# Reshaping an Antibody Interface, One Change at a Time

The target is a class I adenylate-forming enzyme family protein from Actinomycetes, and the sequence shown may be only one domain of it.

Target sequence: TKDADGYYTIVDRKKDLIIRGGYNVYPREVEEILYQHPAVAEAAVIGIQHAELGEEVGAAVALKPGAEVDPEELKNFVRDRLAAYKYPRSVWLVDALPKGPTGKILRRKVERSE

Starting antibody Fv, heavy chain then light chain, each numbered sequentially from its first residue: VH: EVQLQESGPSLVKPSQTLSLTCSVTGDSVTSYLRSWIRKFPGNKLEYMGYIAITGDTIYHPSLKSRISITRDTSKNQYYLQLNSVTTEDTATYYCARGTGTYWGQGTSVTVSS VL: DIVLTQSPATLSVTPGDSVSLSCRASQSSDGARHWYQQKSHESPRLLIKYASTLASGIPSRFSGSGSGTDFTLSINSVETEDFGMYFCQQEDDFPITFGGGTKLEIK

The two are predicted to dock like this:
Amino acid sequence: TKDADGYYTIVDRKKDLIIRGGYNVYPREVEEILYQHPAVAEAAVIGIQHAELGEEVGAAVALKPGAEVDPEELKNFVRDRLAAYKYPRSVWLVDALPKGPTGKILRRKVERSE
Amino acid sequence: EVQLQESGPSLVKPSQTLSLTCSVTGDSVTSYLRSWIRKFPGNKLEYMGYIAITGDTIYHPSLKSRISITRDTSKNQYYLQLNSVTTEDTATYYCARGTGTYWGQGTSVTVSS
Amino acid sequence: DIVLTQSPATLSVTPGDSVSLSCRASQSSDGARHWYQQKSHESPRLLIKYASTLASGIPSRFSGSGSGTDFTLSINSVETEDFGMYFCQQEDDFPITFGGGTKLEIK
């Protein structure tokens, strides 16, 4: 890397991987599918500690104003489109996702609502 | 209104390649994950593999060296090729949307000399 | 590979009986367990997804339950059209696997 911005970018991308039962799941790939759903405004895909798998895939989703959707519909949306180990087993709705100074969603600050 | 229909030979000789087509109507072949699943005599089901909307394929480890799943968006079809078949590949072959949300009607394939 | 063991292999019942079919997994899961019905000369159809969610168009006499390694499909008051094969499926780990099936037959 060349400078602090480049180094910072590389370090941030190192946290962009969920290892689920030995399989790599890239949060951005799952998020891009979720963004294809007409009700979704923002999504953050994260790893959740899991006793047997090490990590499980979860997703925090903010809906577009006025939209209503069952979180299971969002789970099914991804399940129908990506490899079976990639879809989030937990989906929860949030009002807004945490963001950094540039307006970029900060996955590391996303917490399961319970 | 979503339909999946398998087509291909019902009889294939050992060592040949089994080639099957799934014709999709009611949705686009690239809008959903597309699977091949087979049922052996004795009612044993085997998930052979799939092609995701990204084009990424995943195959059952026991088939990895001889299976190929591909698709053709202009024909709205996807395909199974299984090389070097043996009598143990005799089964009913199903195409499916997702990992089993909708199934085709199945096509019976016998591998015999 | 995750092995799914279904029991019993065959269940003989009279229409009107209520029954439970078992699927035990070799690895614990939070619910990526699905159930399929296959009648003679038909394709499998999805009955239950995620252990307990009834698939679209499936009668309410079917229900699913369970967590961890033990999952159950229940049929309340079996009807004559319910006879056939029942399979559980897992998609927690690759390869995706099915149970060996339970045959539901008329007594």

All structures and binding outcomes described here are computed predictions; none has been measured.

## 1. Heavy-chain Ile53Tyr

Heavy-chain Ile53 sits in CDR-H2. In the starting design, which is the first parent, its backbone hydrogen-bonds with the backbone of the target's Arg81, and its side chain rests against the same residue. The change to Tyr swaps a compact aliphatic side chain for a larger aromatic one bearing a hydroxyl.

Predicted binding is greatly reduced, and the parent stays as it is. The mutant cannot be placed on the target with confidence, so its contacts are unknown. Tyr may simply be too large for the space Ile53 fills.

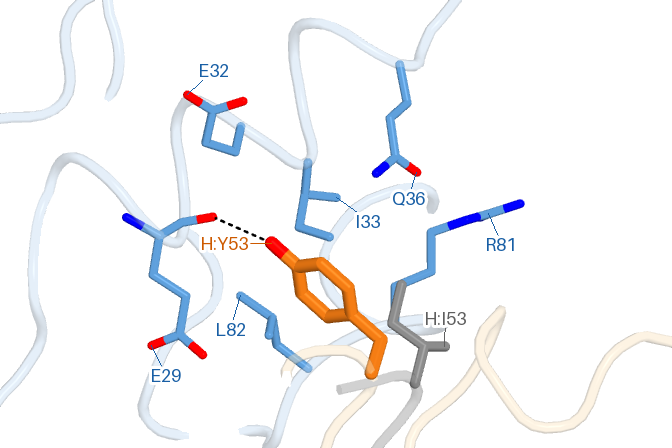
Heavy-chain Ile53Tyr near the target's Glu29, Glu32, Ile33, Gln36, Arg81 and Leu82, with the old side chain in gray, the new one in orange and target residues in blue. The close-ups each come from a single predicted structure, whose polar contacts are dashed; the text follows the consensus of the predictions, so the two can differ.

## 2. Heavy-chain Gly98Ala

Gly98 lies in CDR-H3 and makes no steady contact with the target in the parent. The change to Ala adds a single methyl group.

The mutant is expected to be a much stronger binder, and it becomes the new parent. Ala98 now rests against the target's Asp80, and the whole antibody shifts. Heavy-chain Ser31 gains a backbone hydrogen bond to Arg81, Leu33 reaches Asp80, and Thr54 meets Glu29. In exchange, hydrogen bonds to the target's Arg79 from heavy-chain Thr99 and light-chain His34 disappear, as does one from light-chain Asp30 to His50. The small added side chain probably favors this new arrangement.

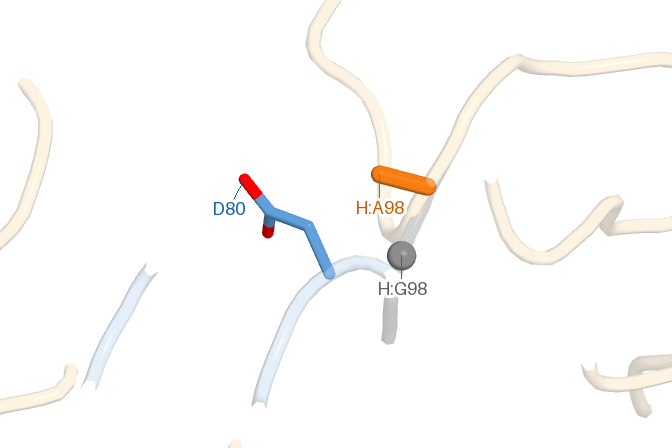
Heavy-chain Gly98Ala beside the target's Asp80.

## 3. Light-chain Ala32Pro with Asp92Gly

Two light-chain changes arrive together. Ala32, in CDR-L1, only grazes the target's Arg79; Asp92, in CDR-L3, has no steady contact in this parent. The first change introduces a larger, more rigid residue, and the second removes a charged side chain.

The modelled interface improves, and this double mutant is the next parent. Pro32 now lies firmly against Arg79, Gly92 still touches nothing steadily, and light-chain Glu91 loses its packing on Arg79. Since the changes came as a pair, neither can yet be credited with the gain.

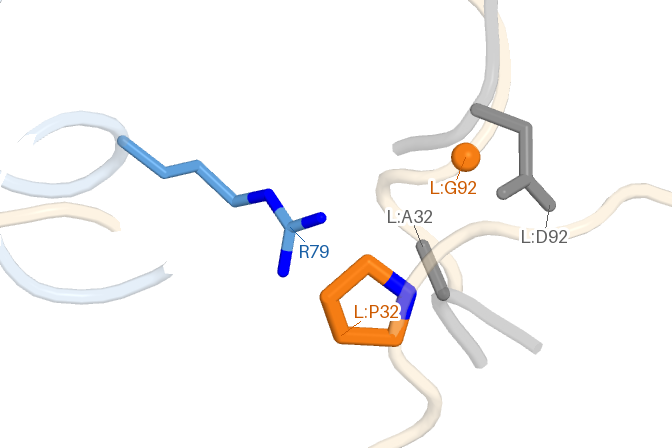
Light-chain Ala32Pro and Asp92Gly, with the target's Arg79.

## 4. Heavy-chain Tyr50Ile

Tyr50 belongs to CDR-H2. Its ring packs on the target's Ala83, while its side chain hydrogen-bonds to the backbone of Ala84. Ile keeps the hydrophobic character but has neither ring nor hydroxyl.

This change is computed to be strongly unfavorable, so the parent is kept. No reliable placement emerges for the mutant. The likely reason is that Ile cannot form the hydrogen bond that Tyr supplies.

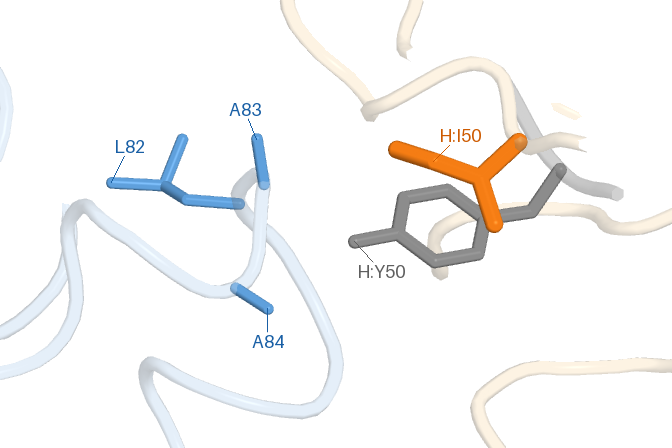
Heavy-chain Tyr50Ile near the target's Leu82, Ala83 and Ala84.

## 5. Heavy-chain Leu33Phe

Leu33, in CDR-H1, shares a backbone-to-backbone hydrogen bond with the target's Asp80, and its side chain packs on both Asp80 and Arg81. Phe is also hydrophobic, but bulkier and aromatic.

The mutant is expected to be a far weaker binder, and the parent remains. Its position on the target is again uncertain. Because Phe is as greasy as Leu, size or shape is the more likely problem.

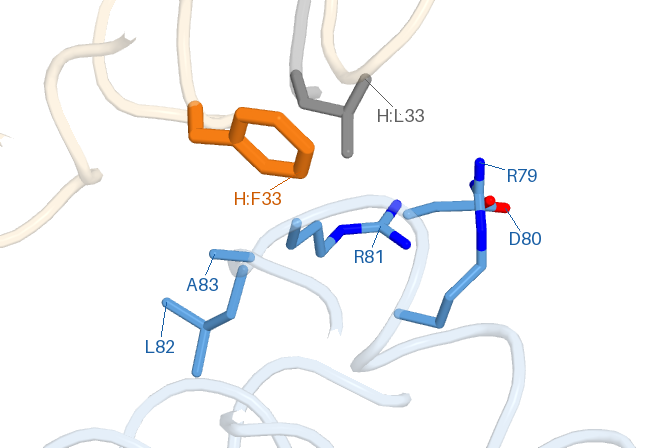
Heavy-chain Leu33Phe among the target's Arg79, Asp80, Arg81, Leu82 and Ala83.

## 6. Heavy-chain Ala98Gly

This change takes CDR-H3 position 98 back to its original residue, now alongside light-chain Pro32 and Gly92. In the parent, Ala98 packs on the target's Asp80.

Predicted binding is greatly reduced, and Ala98 stays in the parent. Gly98 has no steady contact. Heavy-chain Tyr32 also loses a hydrogen bond to Arg81, and Leu33 loses its packing on Asp80, while light-chain Tyr50 gains a hydrogen bond to Asn76. The methyl group therefore appears to matter in both backgrounds, probably by supporting its neighbors as well as touching Asp80.

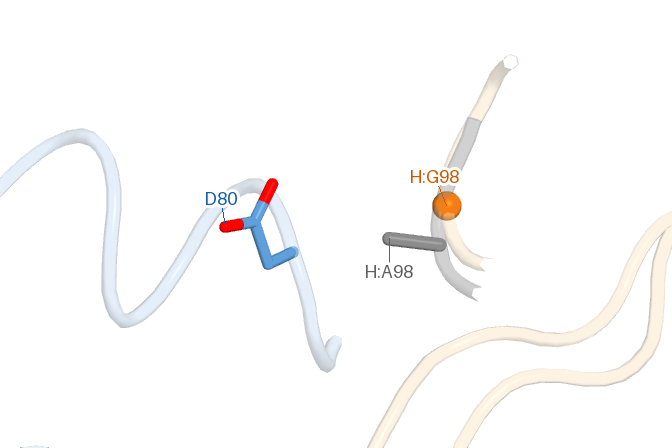
Heavy-chain Ala98Gly beside the target's Asp80.

## 7. Heavy-chain Leu33Gln

Position 33 of CDR-H1 is changed again, this time to a polar side chain. Leu33 still offers its backbone hydrogen bond with the target's Asp80 and its packing on Asp80 and Arg81.

The modelled interface deteriorates badly, leaving the parent in place. Gln33 keeps the backbone hydrogen bond and the contact with Asp80, but no longer packs on Arg81. A polar amide is probably a poor substitute for a hydrophobic side chain here.

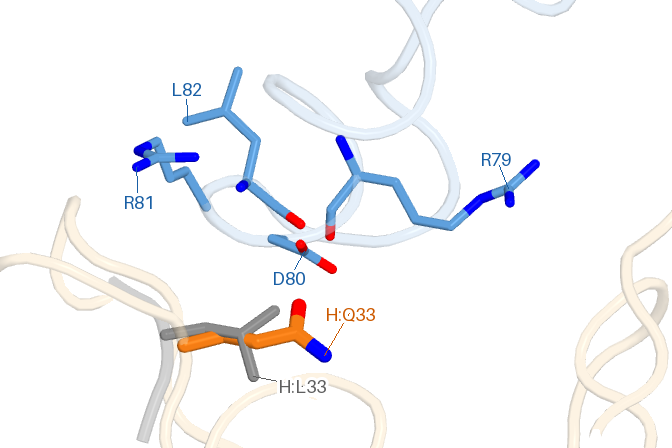
Heavy-chain Leu33Gln near the target's Arg79, Asp80, Arg81 and Leu82.

## 8. Light-chain Pro32Glu

Pro32 in CDR-L1 packs on the target's Arg79. Glu replaces it with a longer, negatively charged side chain, which might seem suited to a basic neighborhood.

Predicted binding is reduced, and the parent is retained. Glu32 merely skims the target's Lys75. Elsewhere, light-chain Tyr50 gains a hydrogen bond to Asn76, and light-chain Glu91 a salt bridge with Arg79. These apparent gains do not explain the poorer result.

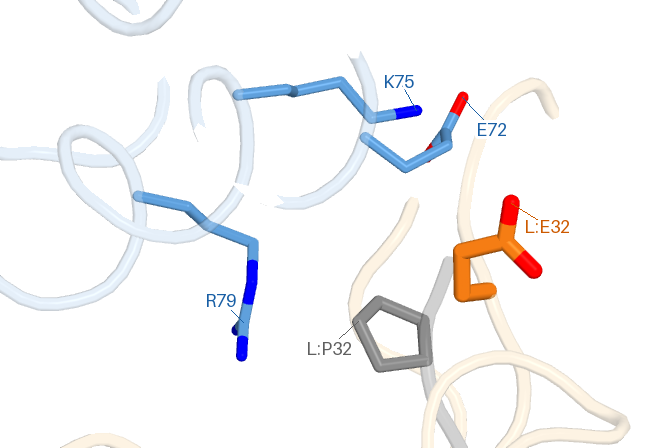
Light-chain Pro32Glu near the target's Glu72, Lys75 and Arg79.

## 9. Light-chain Pro32Ala

The same CDR-L1 residue now returns to Ala while Gly92 stays. The contact at stake is again Pro32 against the target's Arg79.

Predicted binding is essentially unchanged, so the parent is not replaced. Ala32 has only a marginal contact with Arg79, but light-chain Tyr50 now packs on that residue, which may compensate. The result also bears on the earlier pair: with Gly92 present, Pro32 adds little, so Gly92 probably accounts for much of that gain.

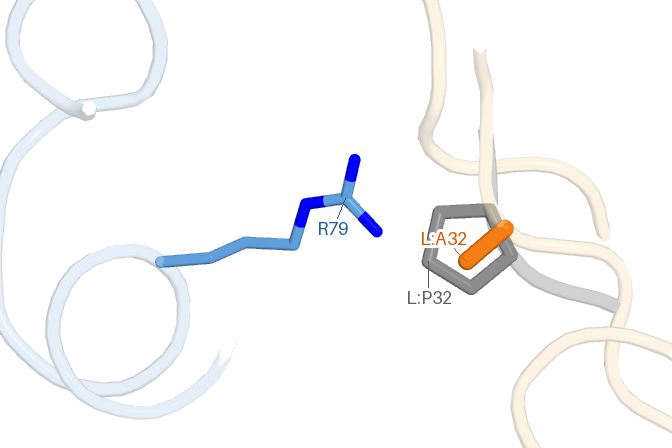
Light-chain Pro32Ala beside the target's Arg79.

## 10. Heavy-chain Asp56Trp

Asp56, in CDR-H2, forms a salt bridge with the target's Lys86. Trp is neutral, aromatic and much larger.

The change is computed to be highly unfavorable, and Asp56 is kept in the parent. The mutant has no dependable placement. Trp cannot replace the salt bridge, which is a likely part of the loss, though its bulk may contribute too.

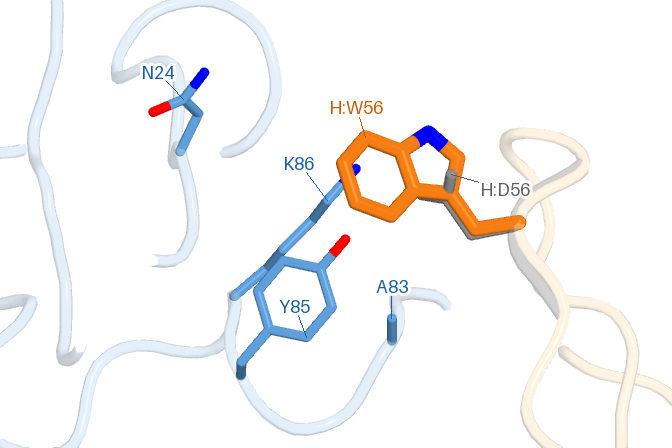
Heavy-chain Asp56Trp laid onto the earlier design's pose, with the target's Asn24, Ala83, Tyr85 and Lys86.

## 11. Light-chain Pro95His

Pro95 sits in CDR-L3 without a steady target contact. His exchanges its rigid ring for a polar aromatic side chain.

The mutant is expected to be a stronger binder, and it becomes the parent. His95 itself makes no steady contact either. Instead, light-chain Tyr50 packs on the target's Arg79, and light-chain Asp93 forms salt bridges with Arg20 and Arg89. The benefit is probably indirect, with the acidic Asp93 now meeting two basic residues.

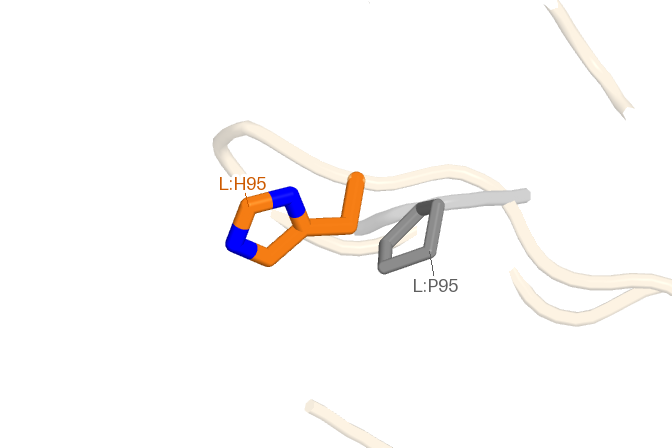
Light-chain Pro95His, with no target residue close enough to be drawn.

## 12. Heavy-chain Ile53Asp

Ile53 of CDR-H2 packs on the target's Ile33 and Arg81 in this parent, and keeps its backbone hydrogen bond with Arg81. The change to Asp brings in a negative charge.

Predicted binding falls sharply, and the parent stands. Asp53 shows the same listed contacts as Ile53, so contacts alone do not explain the loss. A charged group against the hydrophobic Ile33 is a plausible cause.

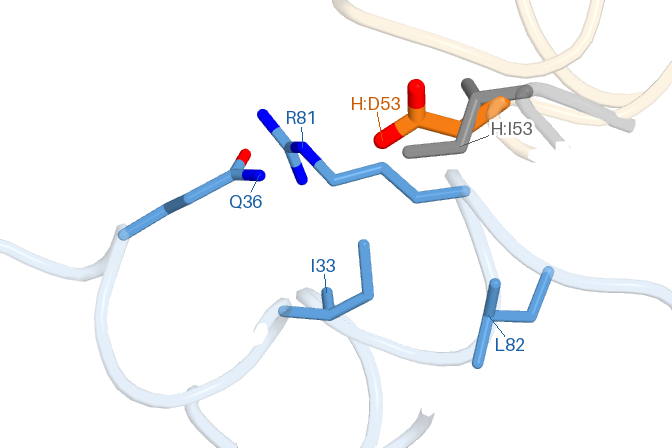
Heavy-chain Ile53Asp near the target's Ile33, Gln36, Arg81 and Leu82.

## 13. Light-chain Tyr50Trp

Light-chain Tyr50, in CDR-L2, packs on the target's Asn76 and Arg79. Trp offers a larger aromatic surface.

No real difference in binding is predicted, and the parent is kept. Trp50 reaches Lys75 and Tyr87 as well, and hydrogen-bonds to Asn76; heavy-chain Thr99 gains a hydrogen bond to Arg79. Light-chain Pro32, however, loses its packing on Arg79, which may offset some of the gain.

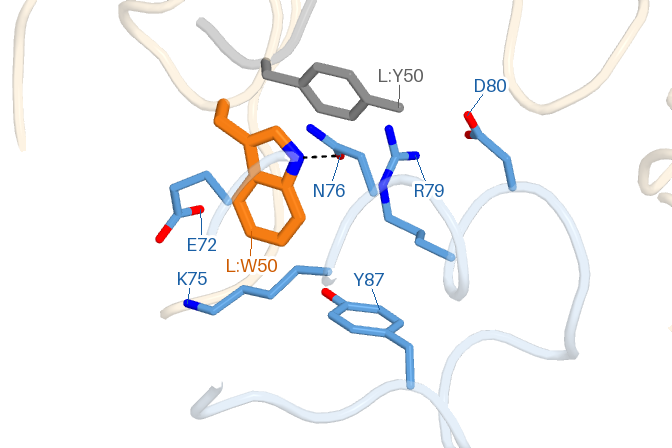
Light-chain Tyr50Trp near the target's Glu72, Lys75, Asn76, Arg79, Asp80 and Tyr87.

## 14. Light-chain Tyr50Arg

The same CDR-L2 position now receives a positive charge in place of the aromatic ring that packs on the target's Asn76 and Arg79.

Once more, predicted binding is about the same, and the parent carries on. Arg50 still packs on Asn76 but brings its charge close to the like-charged Arg79. That should be unhelpful, yet no clear penalty appears, and the contacts do not show why.

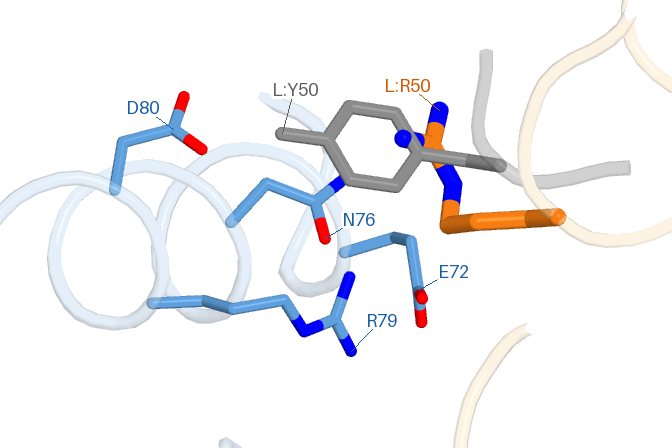
Light-chain Tyr50Arg near the target's Glu72, Asn76, Arg79 and Asp80.

## 15. Heavy-chain Leu33Asp

Back in CDR-H1, Leu33 retains its backbone hydrogen bond with the target's Asp80 and its packing on Asp80 and Arg81. Asp is shorter and negatively charged.

The mutant is expected to be a much weaker binder, so Leu33 remains in the parent. The model gives no trustworthy placement. Repulsion between the new acid and the target's Asp80 is a likely contributor.

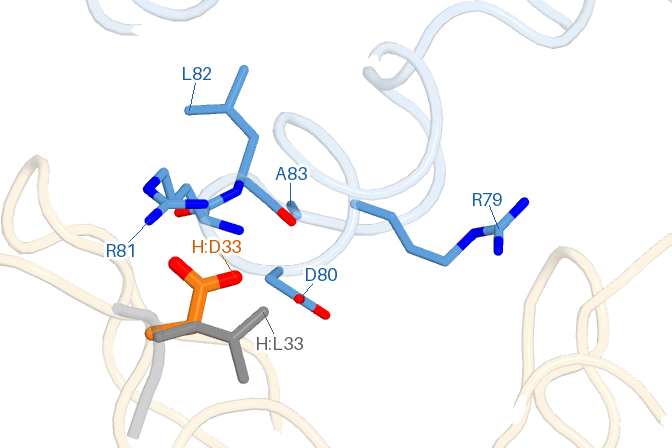
Heavy-chain Leu33Asp laid onto the earlier design's pose, with the target's Arg79, Asp80, Arg81, Leu82 and Ala83.

## 16. Heavy-chain Ile58Ser with light-chain Phe94Thr

This mutant carries one change in each chain. Heavy-chain Ile58, in CDR-H2, packs on the target's Ala83; light-chain Phe94, in CDR-L3, packs on Tyr23 and Tyr85. Both replacements are smaller and more polar.

The modelled interface deteriorates, and the parent is unchanged. Ser58 has no steady contact, and Thr94 only brushes Tyr23. Heavy-chain Leu33 also loses its packing on Asp80, although Ile53 gains contact with Leu82. Lost hydrophobic contact is the likely theme, but the share due to each change is unknown.

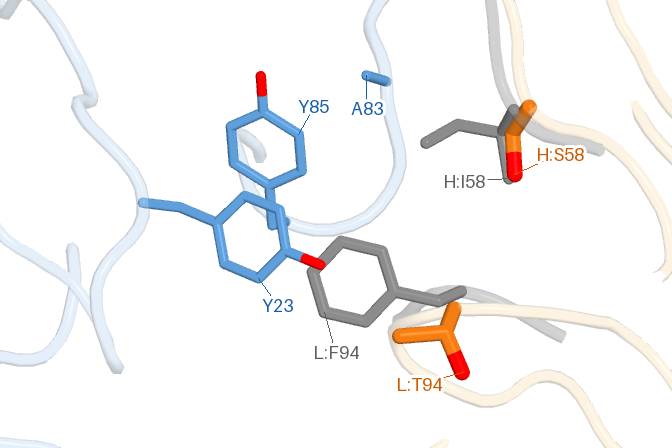
Light-chain Phe94Thr and heavy-chain Ile58Ser near the target's Tyr23, Ala83 and Tyr85.

## 17. Heavy-chain Leu33Gly

Here Leu33 of CDR-H1 loses its side chain altogether. What is at risk is its packing on the target's Asp80 and Arg81; the backbone hydrogen bond with Asp80 could, in principle, survive.

Predicted binding is greatly reduced, and the parent is retained. The backbone hydrogen bond does survive, but the packing goes. Heavy-chain Tyr50 trades its contact with Ala83 and its hydrogen bond to the backbone of Ala84 for hydrogen bonds to the backbones of Arg79, Asp80 and Leu82. Light-chain Pro32 also leaves Arg79. The backbone bond alone is apparently not enough without the Leu side chain.

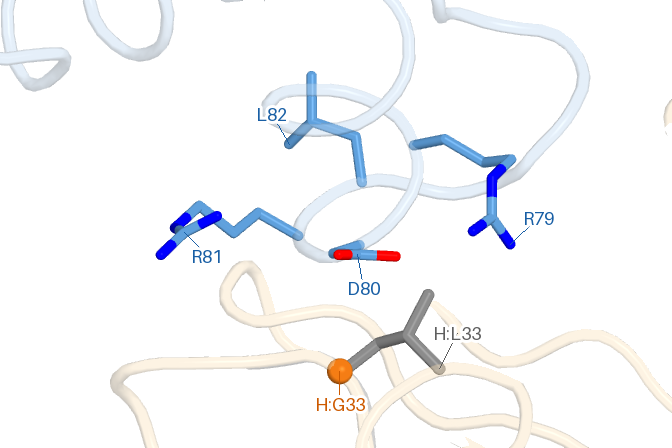
Heavy-chain Leu33Gly near the target's Arg79, Asp80, Arg81 and Leu82.

## The best design

The best design is the parent that emerged from light-chain Pro95His. It combines heavy-chain Gly98Ala with light-chain Ala32Pro, Asp92Gly and Pro95His, and is predicted to bind far more strongly than the starting design.

Final sequence, heavy chain then light chain: VH: EVQLQESGPSLVKPSQTLSLTCSVTGDSVTSYLRSWIRKFPGNKLEYMGYIAITGDTIYHPSLKSRISITRDTSKNQYYLQLNSVTTEDTATYYCARATGTYWGQGTSVTVSS VL: DIVLTQSPATLSVTPGDSVSLSCRASQSSDGPRHWYQQKSHESPRLLIKYASTLASGIPSRFSGSGSGTDFTLSINSVETEDFGMYFCQQEGDFHITFGGGTKLEIK

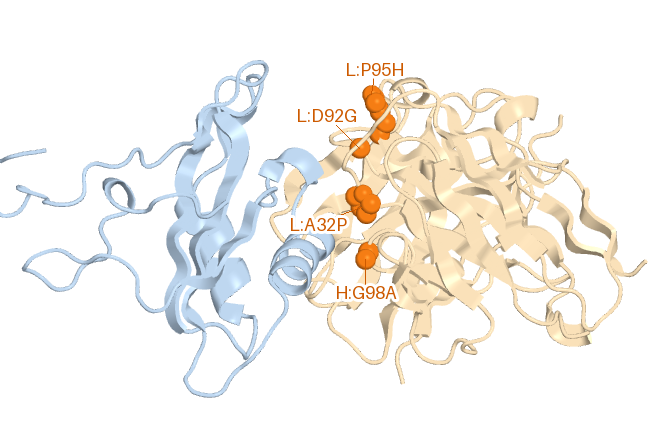
The whole final complex, with the target in pale blue, the binder in pale orange and the side chains that differ from the start as orange spheres.

## What this target wants from a binder

The predictions favor a heavy chain that fits closely along the target's stretch from Asp80 to Lys86. Position 33 wants Leu: Phe, Gln, Asp and Gly all fare far worse, so neither hydrophobicity nor the backbone hydrogen bond is sufficient alone. Position 53 favors Ile over both bulky Tyr and charged Asp. Position 50 favors Tyr, which combines packing with a hydrogen bond, over Ile. At position 98, Ala beats Gly in both backgrounds tested; larger residues remain untried.

Charge matters at the edges. Heavy-chain Asp56 pairs with the target's Lys86, and replacing it with Trp is strongly disfavored. Light-chain Asp93 faces Arg20 and Arg89 in the best design, which makes an acid there look useful, though no change tests it directly.

Hydrophobic side chains at heavy-chain 58 and light-chain 94 also look worth keeping, but they were only changed together. The light chain is more forgiving elsewhere: position 50 accepts Tyr, Trp or Arg, and position 32 accepts Pro or Ala but not Glu. Gly92 and His95 appear helpful without steady contacts of their own, a reminder that a useful residue need not touch the target. Above all, the predictions advise against disturbing heavy-chain 33, 50 and 53, or counting contacts as a substitute for fit.